The target is a GNAT family acetyltransferase from the Terrabacteria group, possibly a single domain of it.

Target sequence: MNVTFRNAERKDTLLILQFIKELADNEKMLNEVVADETTLETWIFDKQKAEVIFALEDGKEVGFALFFHNFSTFLGRAGIYLEDLYVKPECRGKGYGKLF

Starting minibinder: EKKEKKLEALFPKADENSKTVEYEFKFELPGGKEVLKVPVPKGKNFAKNLIKELLKFILLLESESDDDDDEFIFRFNIILPYDQ

All structures and binding outcomes here are computed, not measured.

## Candidate 1: Lys56Arg

Lys56Arg may leave the binder about as potent as the starting design, which remains the incumbent. Lys56, on the binder's first helix, packs against target Phe5, and arginine does the same. Both have a long aliphatic stem that can lie against an aromatic ring, so the exchange probably changes little.

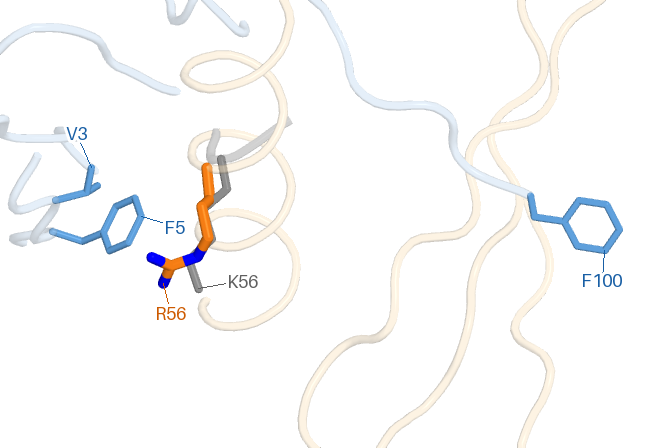
Lys56Arg beside target Val3, Phe5 and Phe100, with the old side chain in gray, the new one in orange and target residues in blue. Each close-up shows one of several predicted models, with close polar atoms joined by dashes; only those that persist from model to model count as bonds in the text.

## Candidate 2: Phe76Val

Per the model, binding after Phe76Val moves neither up nor down appreciably, and the incumbent stands. Position 76, on the binder's third strand, forms a backbone hydrogen bond with target Leu82. Valine keeps that bond and adds packing against the same leucine. The ring appears dispensable, as fits a pairing made through the main chain.

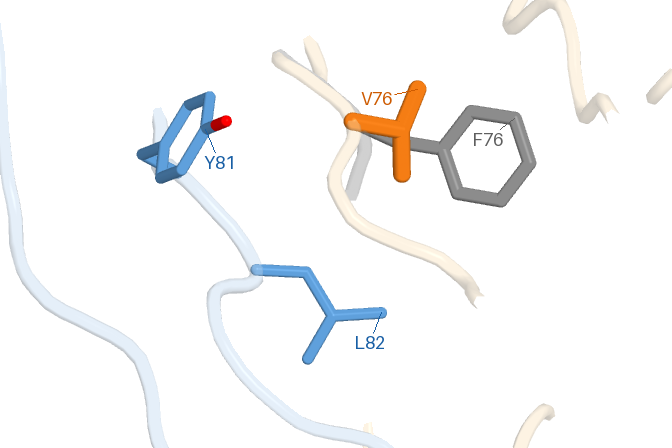
Phe76Val with target Tyr81 and Leu82.

## Candidate 3: Glu62Leu

The Glu62Leu variant has higher predicted affinity and becomes the incumbent. Glu62, on the first helix, only grazes target Gly93, whereas leucine packs against target Val87. A hydrophobic side chain plausibly suits this nonpolar strand residue better than a carboxylate.

Other contacts shift too. Binder Ile58 leaves target Val87, binder Ala47 replaces Leu50 and Ile51 against target Ile80, and binder Lys48 gains a salt bridge to target Glu51.

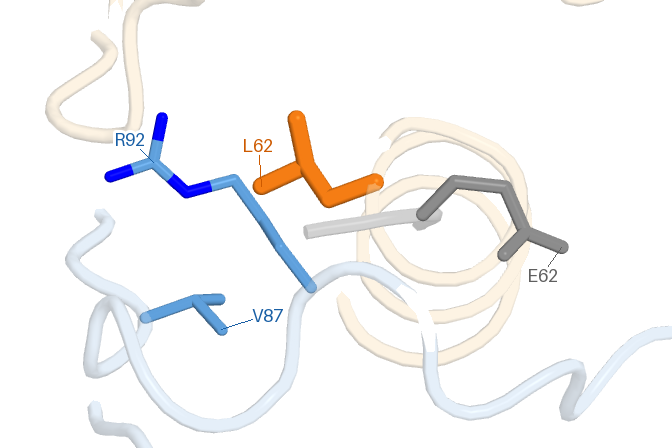
Glu62Leu with target Val87 and Arg92, the old binder laid onto the new pose.

## Candidate 4: Leu54Lys

Against the target, Leu54Lys makes for a far worse binder in the prediction and is rejected. Leu54 packs from the first helix onto target Leu85. With lysine there, the model cannot place the binder with confidence, so there are no new contacts to compare. The likely cause is the cost of burying a charge between hydrophobic surfaces.

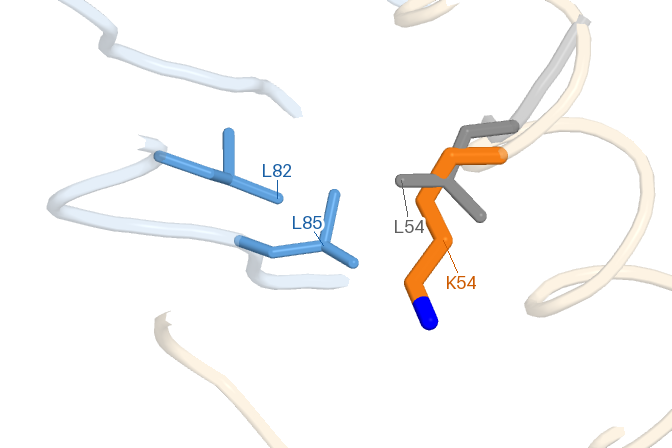
Leu54Lys with target Leu82 and Leu85.

## Candidate 5: Phe72Thr

Incorporating Phe72Thr is expected to leave affinity about the same, so the incumbent holds. On the third strand, Phe72 makes a backbone hydrogen bond with target Val87 and rests against target Arg92. Threonine keeps the bond and packs on target Tyr86 instead. It is well suited to strands, and the new contact may offset the lost one.

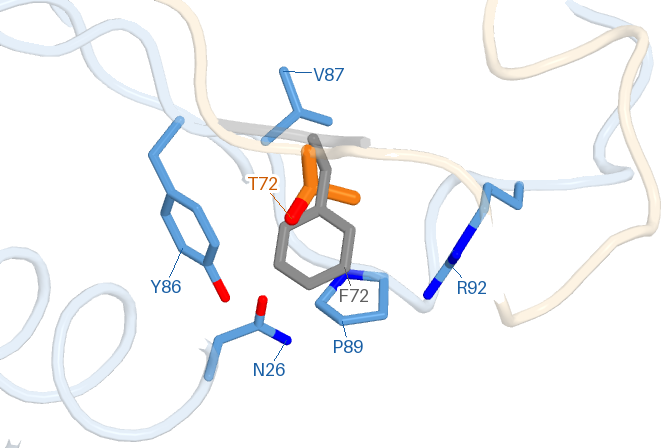
Phe72Thr with target Asn26, Tyr86, Val87, Pro89 and Arg92.

## Candidate 6: Phe76Ala

For Phe76Ala, the predicted change in binding is an increase, and the mutation joins Leu62 in a new incumbent. Alanine retains the backbone hydrogen bond and packing that Phe76 makes with target Leu82 in the Leu62 design. Nearby, binder Glu71 gains packing on target Tyr86 and Pro89, and binder Phe72 on target Leu85, while the helix loses contact with target Ala65, Leu82 and Cys91.

A very small side chain may let the strand settle better. Valine brings no such gain, but it is tested without Leu62, so the comparison is imperfect.

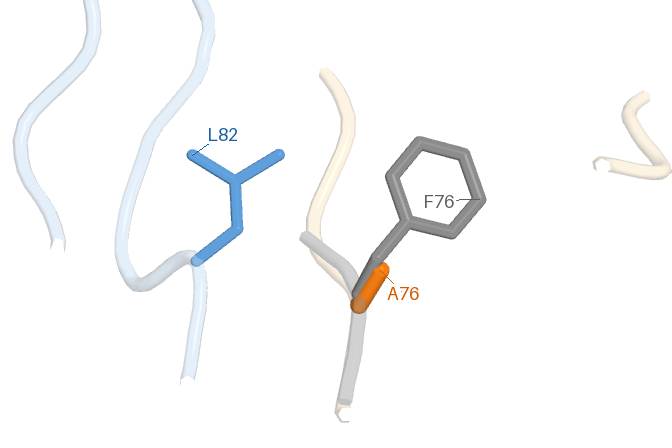
Phe76Ala with target Leu82.

## Candidate 7: Asp70Gln

Asp70Gln may render the binder no more or less potent than the incumbent, and it is not kept. Asp70, in the loop before the third strand, only brushes target Pro89 and Arg92. Glutamine at this position forms a hydrogen bond to that arginine through its backbone. A bond from a flexible loop may add little, since it competes with water.

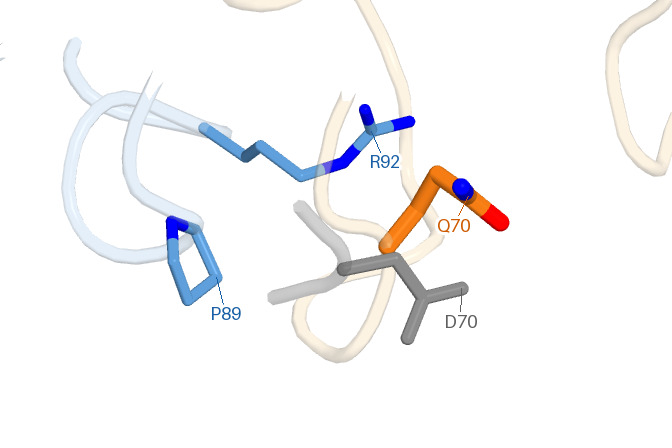
Asp70Gln with target Pro89 and Arg92.

## Candidate 8: Lys48Arg

Modelled binding after Lys48Arg stays roughly level, leaving the incumbent in place. From the first helix, Lys48 packs on target Asn7 and Ile53 and forms a salt bridge with target Glu51. Arginine reproduces all of this, which suggests that either long, positive side chain serves.

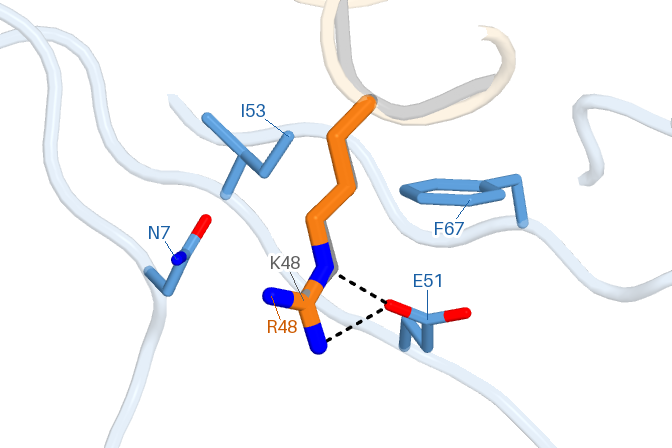
Lys48Arg with target Asn7, Glu51, Ile53 and Phe67.

## Candidate 9: Arg75Lys

The Arg75Lys variant roughly matches the incumbent in predicted affinity and is not adopted. Arg75, on the third strand, forms salt bridges with target Glu27 and Asp84, packs on target Glu83 and hydrogen bonds to its backbone. Lysine keeps the hydrogen bond and pairs with Glu83 and Asp84. This acidic patch seems to accept a positive charge in more than one arrangement.

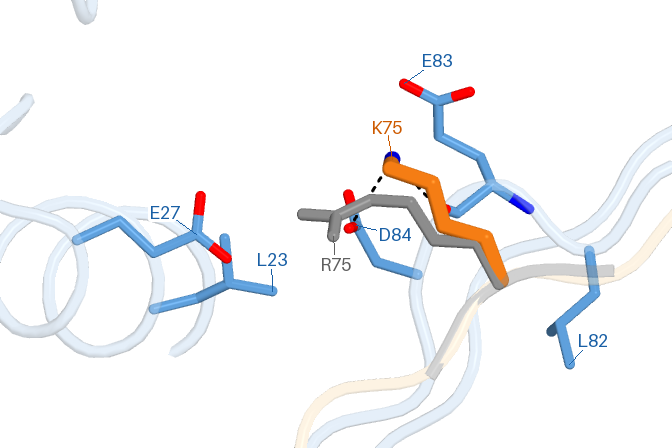
Arg75Lys with target Leu23, Glu27, Leu82, Glu83 and Asp84.

## Candidate 10: Glu64Ser

Glu64Ser makes for an essentially unchanged binder in the model, and the incumbent stays. Glu64, at the end of the first helix, has no consistent contact with the target, and serine just skims target Gly97. Neither side chain engages enough to suggest much of a role in binding.

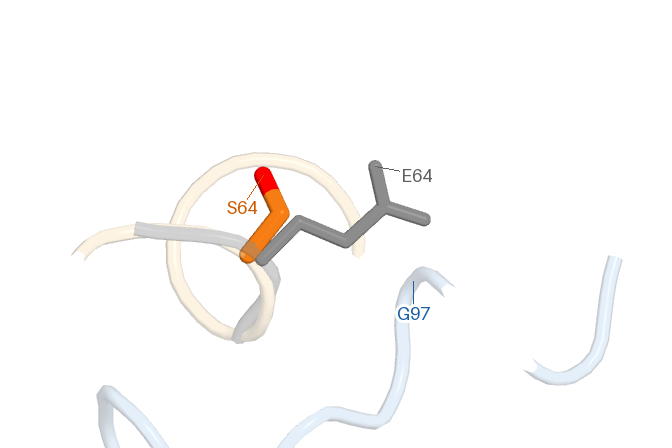
Glu64Ser with target Gly97.

## Candidate 11: Lys56Glu

Incorporating Lys56Glu is not expected to alter affinity much, and the incumbent keeps its lysine. That helix residue now packs on target Phe5 and Phe100, while glutamate retains only Phe5. Elsewhere, binder Asn77 loses its hydrogen bond to target Asn70. With both arginine and glutamate tolerated, the sign of the charge at position 56 appears unimportant.

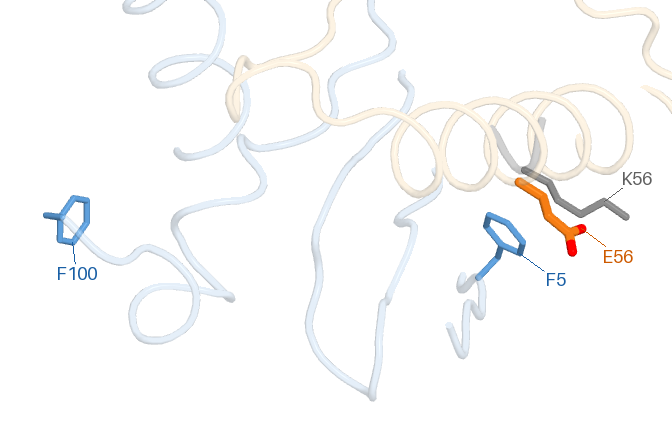
Lys56Glu with target Phe5 and Phe100.

## Candidate 12: Tyr82Asn

The computed change in binding for Tyr82Asn is a decrease, so the mutation is dropped. Tyr82, in the binder's terminal loop, hydrogen bonds to target Arg77 and packs against it. Asparagine does both too, but a small amide probably cannot replace the broad face that a ring offers an arginine. Binder Leu54 and Phe72 also lose target Leu85, although binder Leu55 and Leu59 gain packing elsewhere.

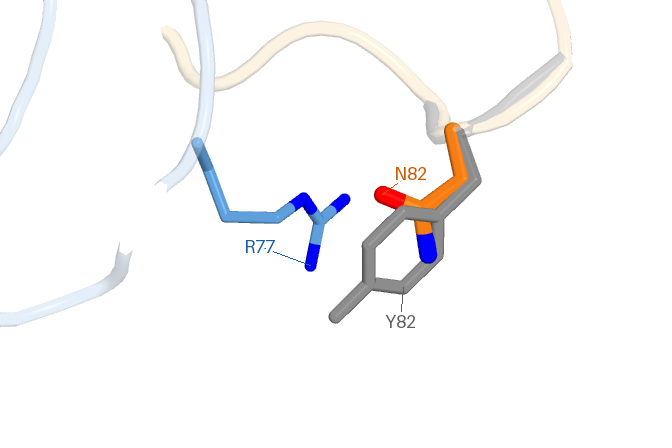
Tyr82Asn with target Arg77.

## Candidate 13: Ser65Val

Ser65Val may leave potency about where the incumbent has it, and it is not carried forward. Ser65, in the loop after the first helix, hydrogen bonds to target Arg92. Valine has no hydroxyl, and a backbone hydrogen bond with target Gly93 appears instead. The exchange of polar contacts seems roughly even.

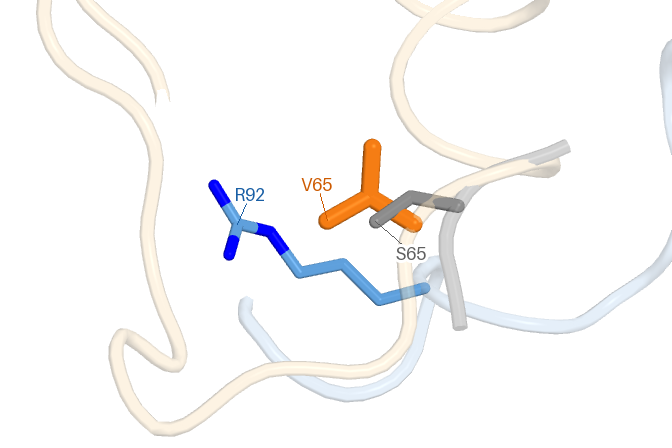
Ser65Val with target Arg92.

## Candidate 14: Arg75Ser

Per the model, binding after Arg75Ser moves downward, and the incumbent keeps its arginine. Serine preserves the hydrogen bond to the backbone of target Glu83 but gives up the packing there and the salt bridges to target Glu27 and Asp84. Binder Glu71 also loses target Asn26, Tyr86 and Pro89. Since lysine is tolerated, this strand position probably needs a positive charge with enough reach to meet the acids.

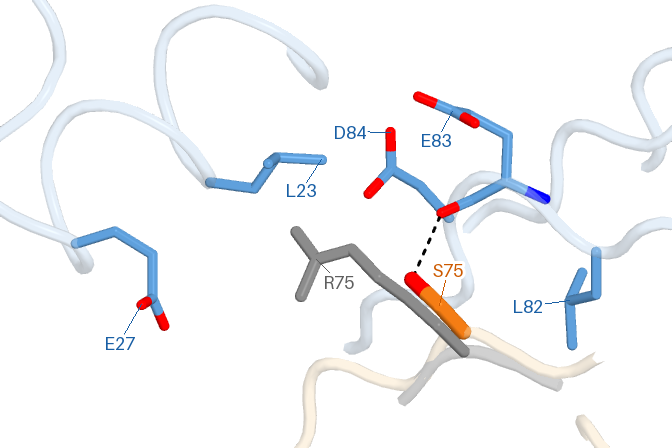
Arg75Ser with target Leu23, Glu27, Leu82, Glu83 and Asp84.

## Candidate 15: Ile79Met

The Ile79Met variant has lower predicted affinity than the incumbent and is set aside. Ile79, at the end of the third strand, packs on target Leu75 and Arg77. Methionine holds only Leu75, and neighboring binder Ile78 stops packing on target Ile80. Branched isoleucine favors an extended backbone and may steady the strand better than flexible methionine.

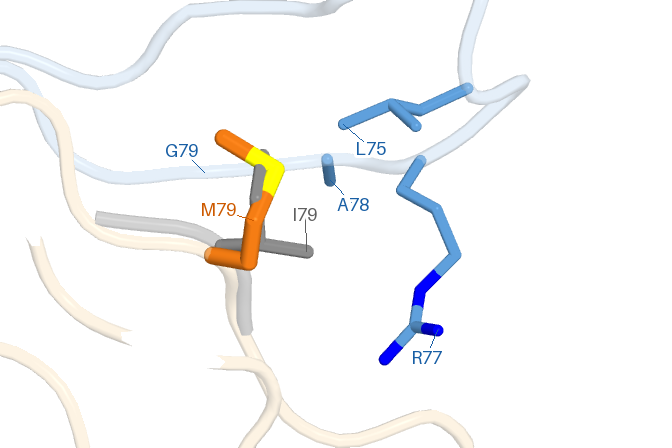
Ile79Met with target Leu75, Arg77, Ala78 and Gly79.

## Candidate 16: Leu29Gly

Against the target, Leu29Gly makes for a worse binder in the model and is discarded. Neither leucine nor glycine at this loop position holds a contact with the target, so direct contacts do not explain the result. Glycine may loosen the binder's own fold, which would be consistent with binder Glu71 slipping off target Asn26, Tyr86 and Pro89.

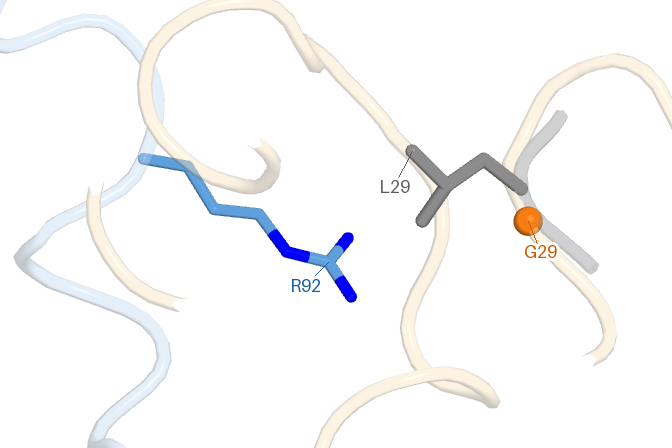
Leu29Gly with target Arg92.

## Candidate 17: Pro81Ala

Incorporating Pro81Ala is predicted to reduce affinity, so the incumbent remains. Proline and alanine in this terminal loop both make only glancing contact with target Arg77. Elsewhere, binder Phe11 shifts from target Leu75 to Arg77, binder Ala47 leaves target Ile80, and binder Lys2 gains salt bridges to target Glu83 and Asp84. The local contacts do not account for the loss, but proline's rigidity may help position the loop.

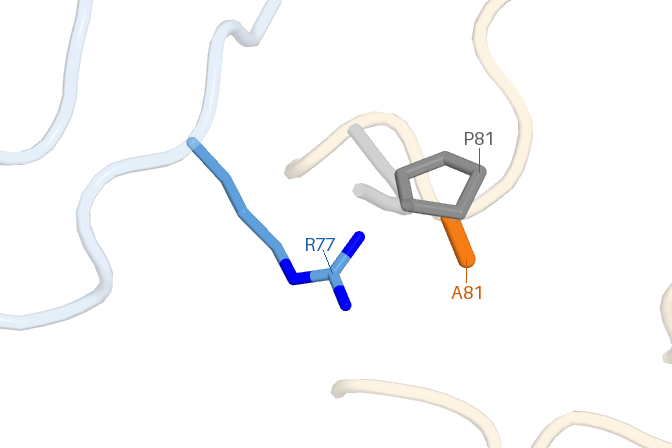
Pro81Ala with target Arg77.

## Candidate 18: Tyr82Asp

For Tyr82Asp, the modelled change in binding is a decrease, and the incumbent is retained. Aspartate replaces the tyrosine's hydrogen bond and packing on target Arg77 with a salt bridge. As with asparagine, binder Leu54 also loses target Leu85. Both results suggest that the ring matters here, and that even a complementary charge does not make up for it.

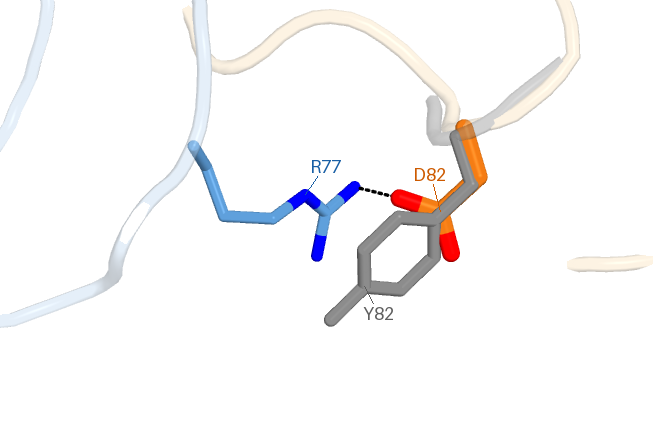
Tyr82Asp with target Arg77.

## Candidate 19: Leu59Phe

Leu59Phe may render the binder less potent than the incumbent, and it is not kept. Leu59 packs from the first helix onto target Val87. Phenylalanine keeps that contact and also reaches target Val3, Val62 and Cys91, so the wider packing does not explain the decline. The rigid ring may be too bulky to sit comfortably in this pocket.

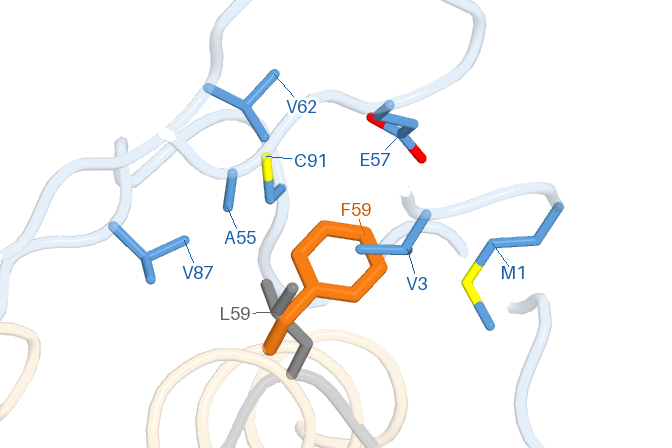
Leu59Phe with target Val3, Val62, Val87 and Cys91.

## The resulting design

The best design carries Glu62Leu and Phe76Ala. It is predicted to bind far better than the starting design, with a confidently modelled interface.

Final sequence: EKKEKKLEALFPKADENSKTVEYEFKFELPGGKEVLKVPVPKGKNFAKNLIKELLKFILLLLSESDDDDDEFIFRANIILPYDQ

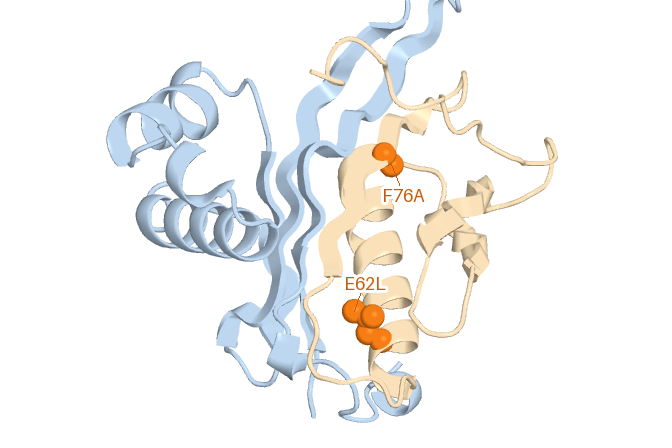
The whole final complex, with the target in pale blue, the binder in pale orange and the side chains that differ from the start as orange spheres.

## What the target wants

The predictions favor a helix with a hydrophobic face laid against the target's strands. Binder Leu54 and Ile58 cover target Leu85, Leu59 and Leu62 cover target Val87, and Ile51 and Leu55 meet the surface around target Phe5, Ile53 and Phe67. Leucine suits positions 54, 59 and 62. Avoid lysine at 54, glutamate at 62 and phenylalanine at 59.

Alongside the helix, they favor a strand whose backbone pairs through binder positions 72, 74, 76 and 78 with target Val87, Leu85, Leu82 and Ile80. Alanine does best at 76, and 75 needs arginine or lysine to face the acidic patch around target Asp84. Near target Arg77, the model prefers binder Ile79, Pro81 and the ring of Tyr82, with small polar or acidic residues disfavored at 82.

Binder positions 48, 56, 64, 65, 70 and 72 tolerate the substitutions tried, with no clear predicted gain. Little or no contact does not make a residue free to change, however: the predictions also favor keeping Leu29, which, like Pro81, may help hold the binder in shape.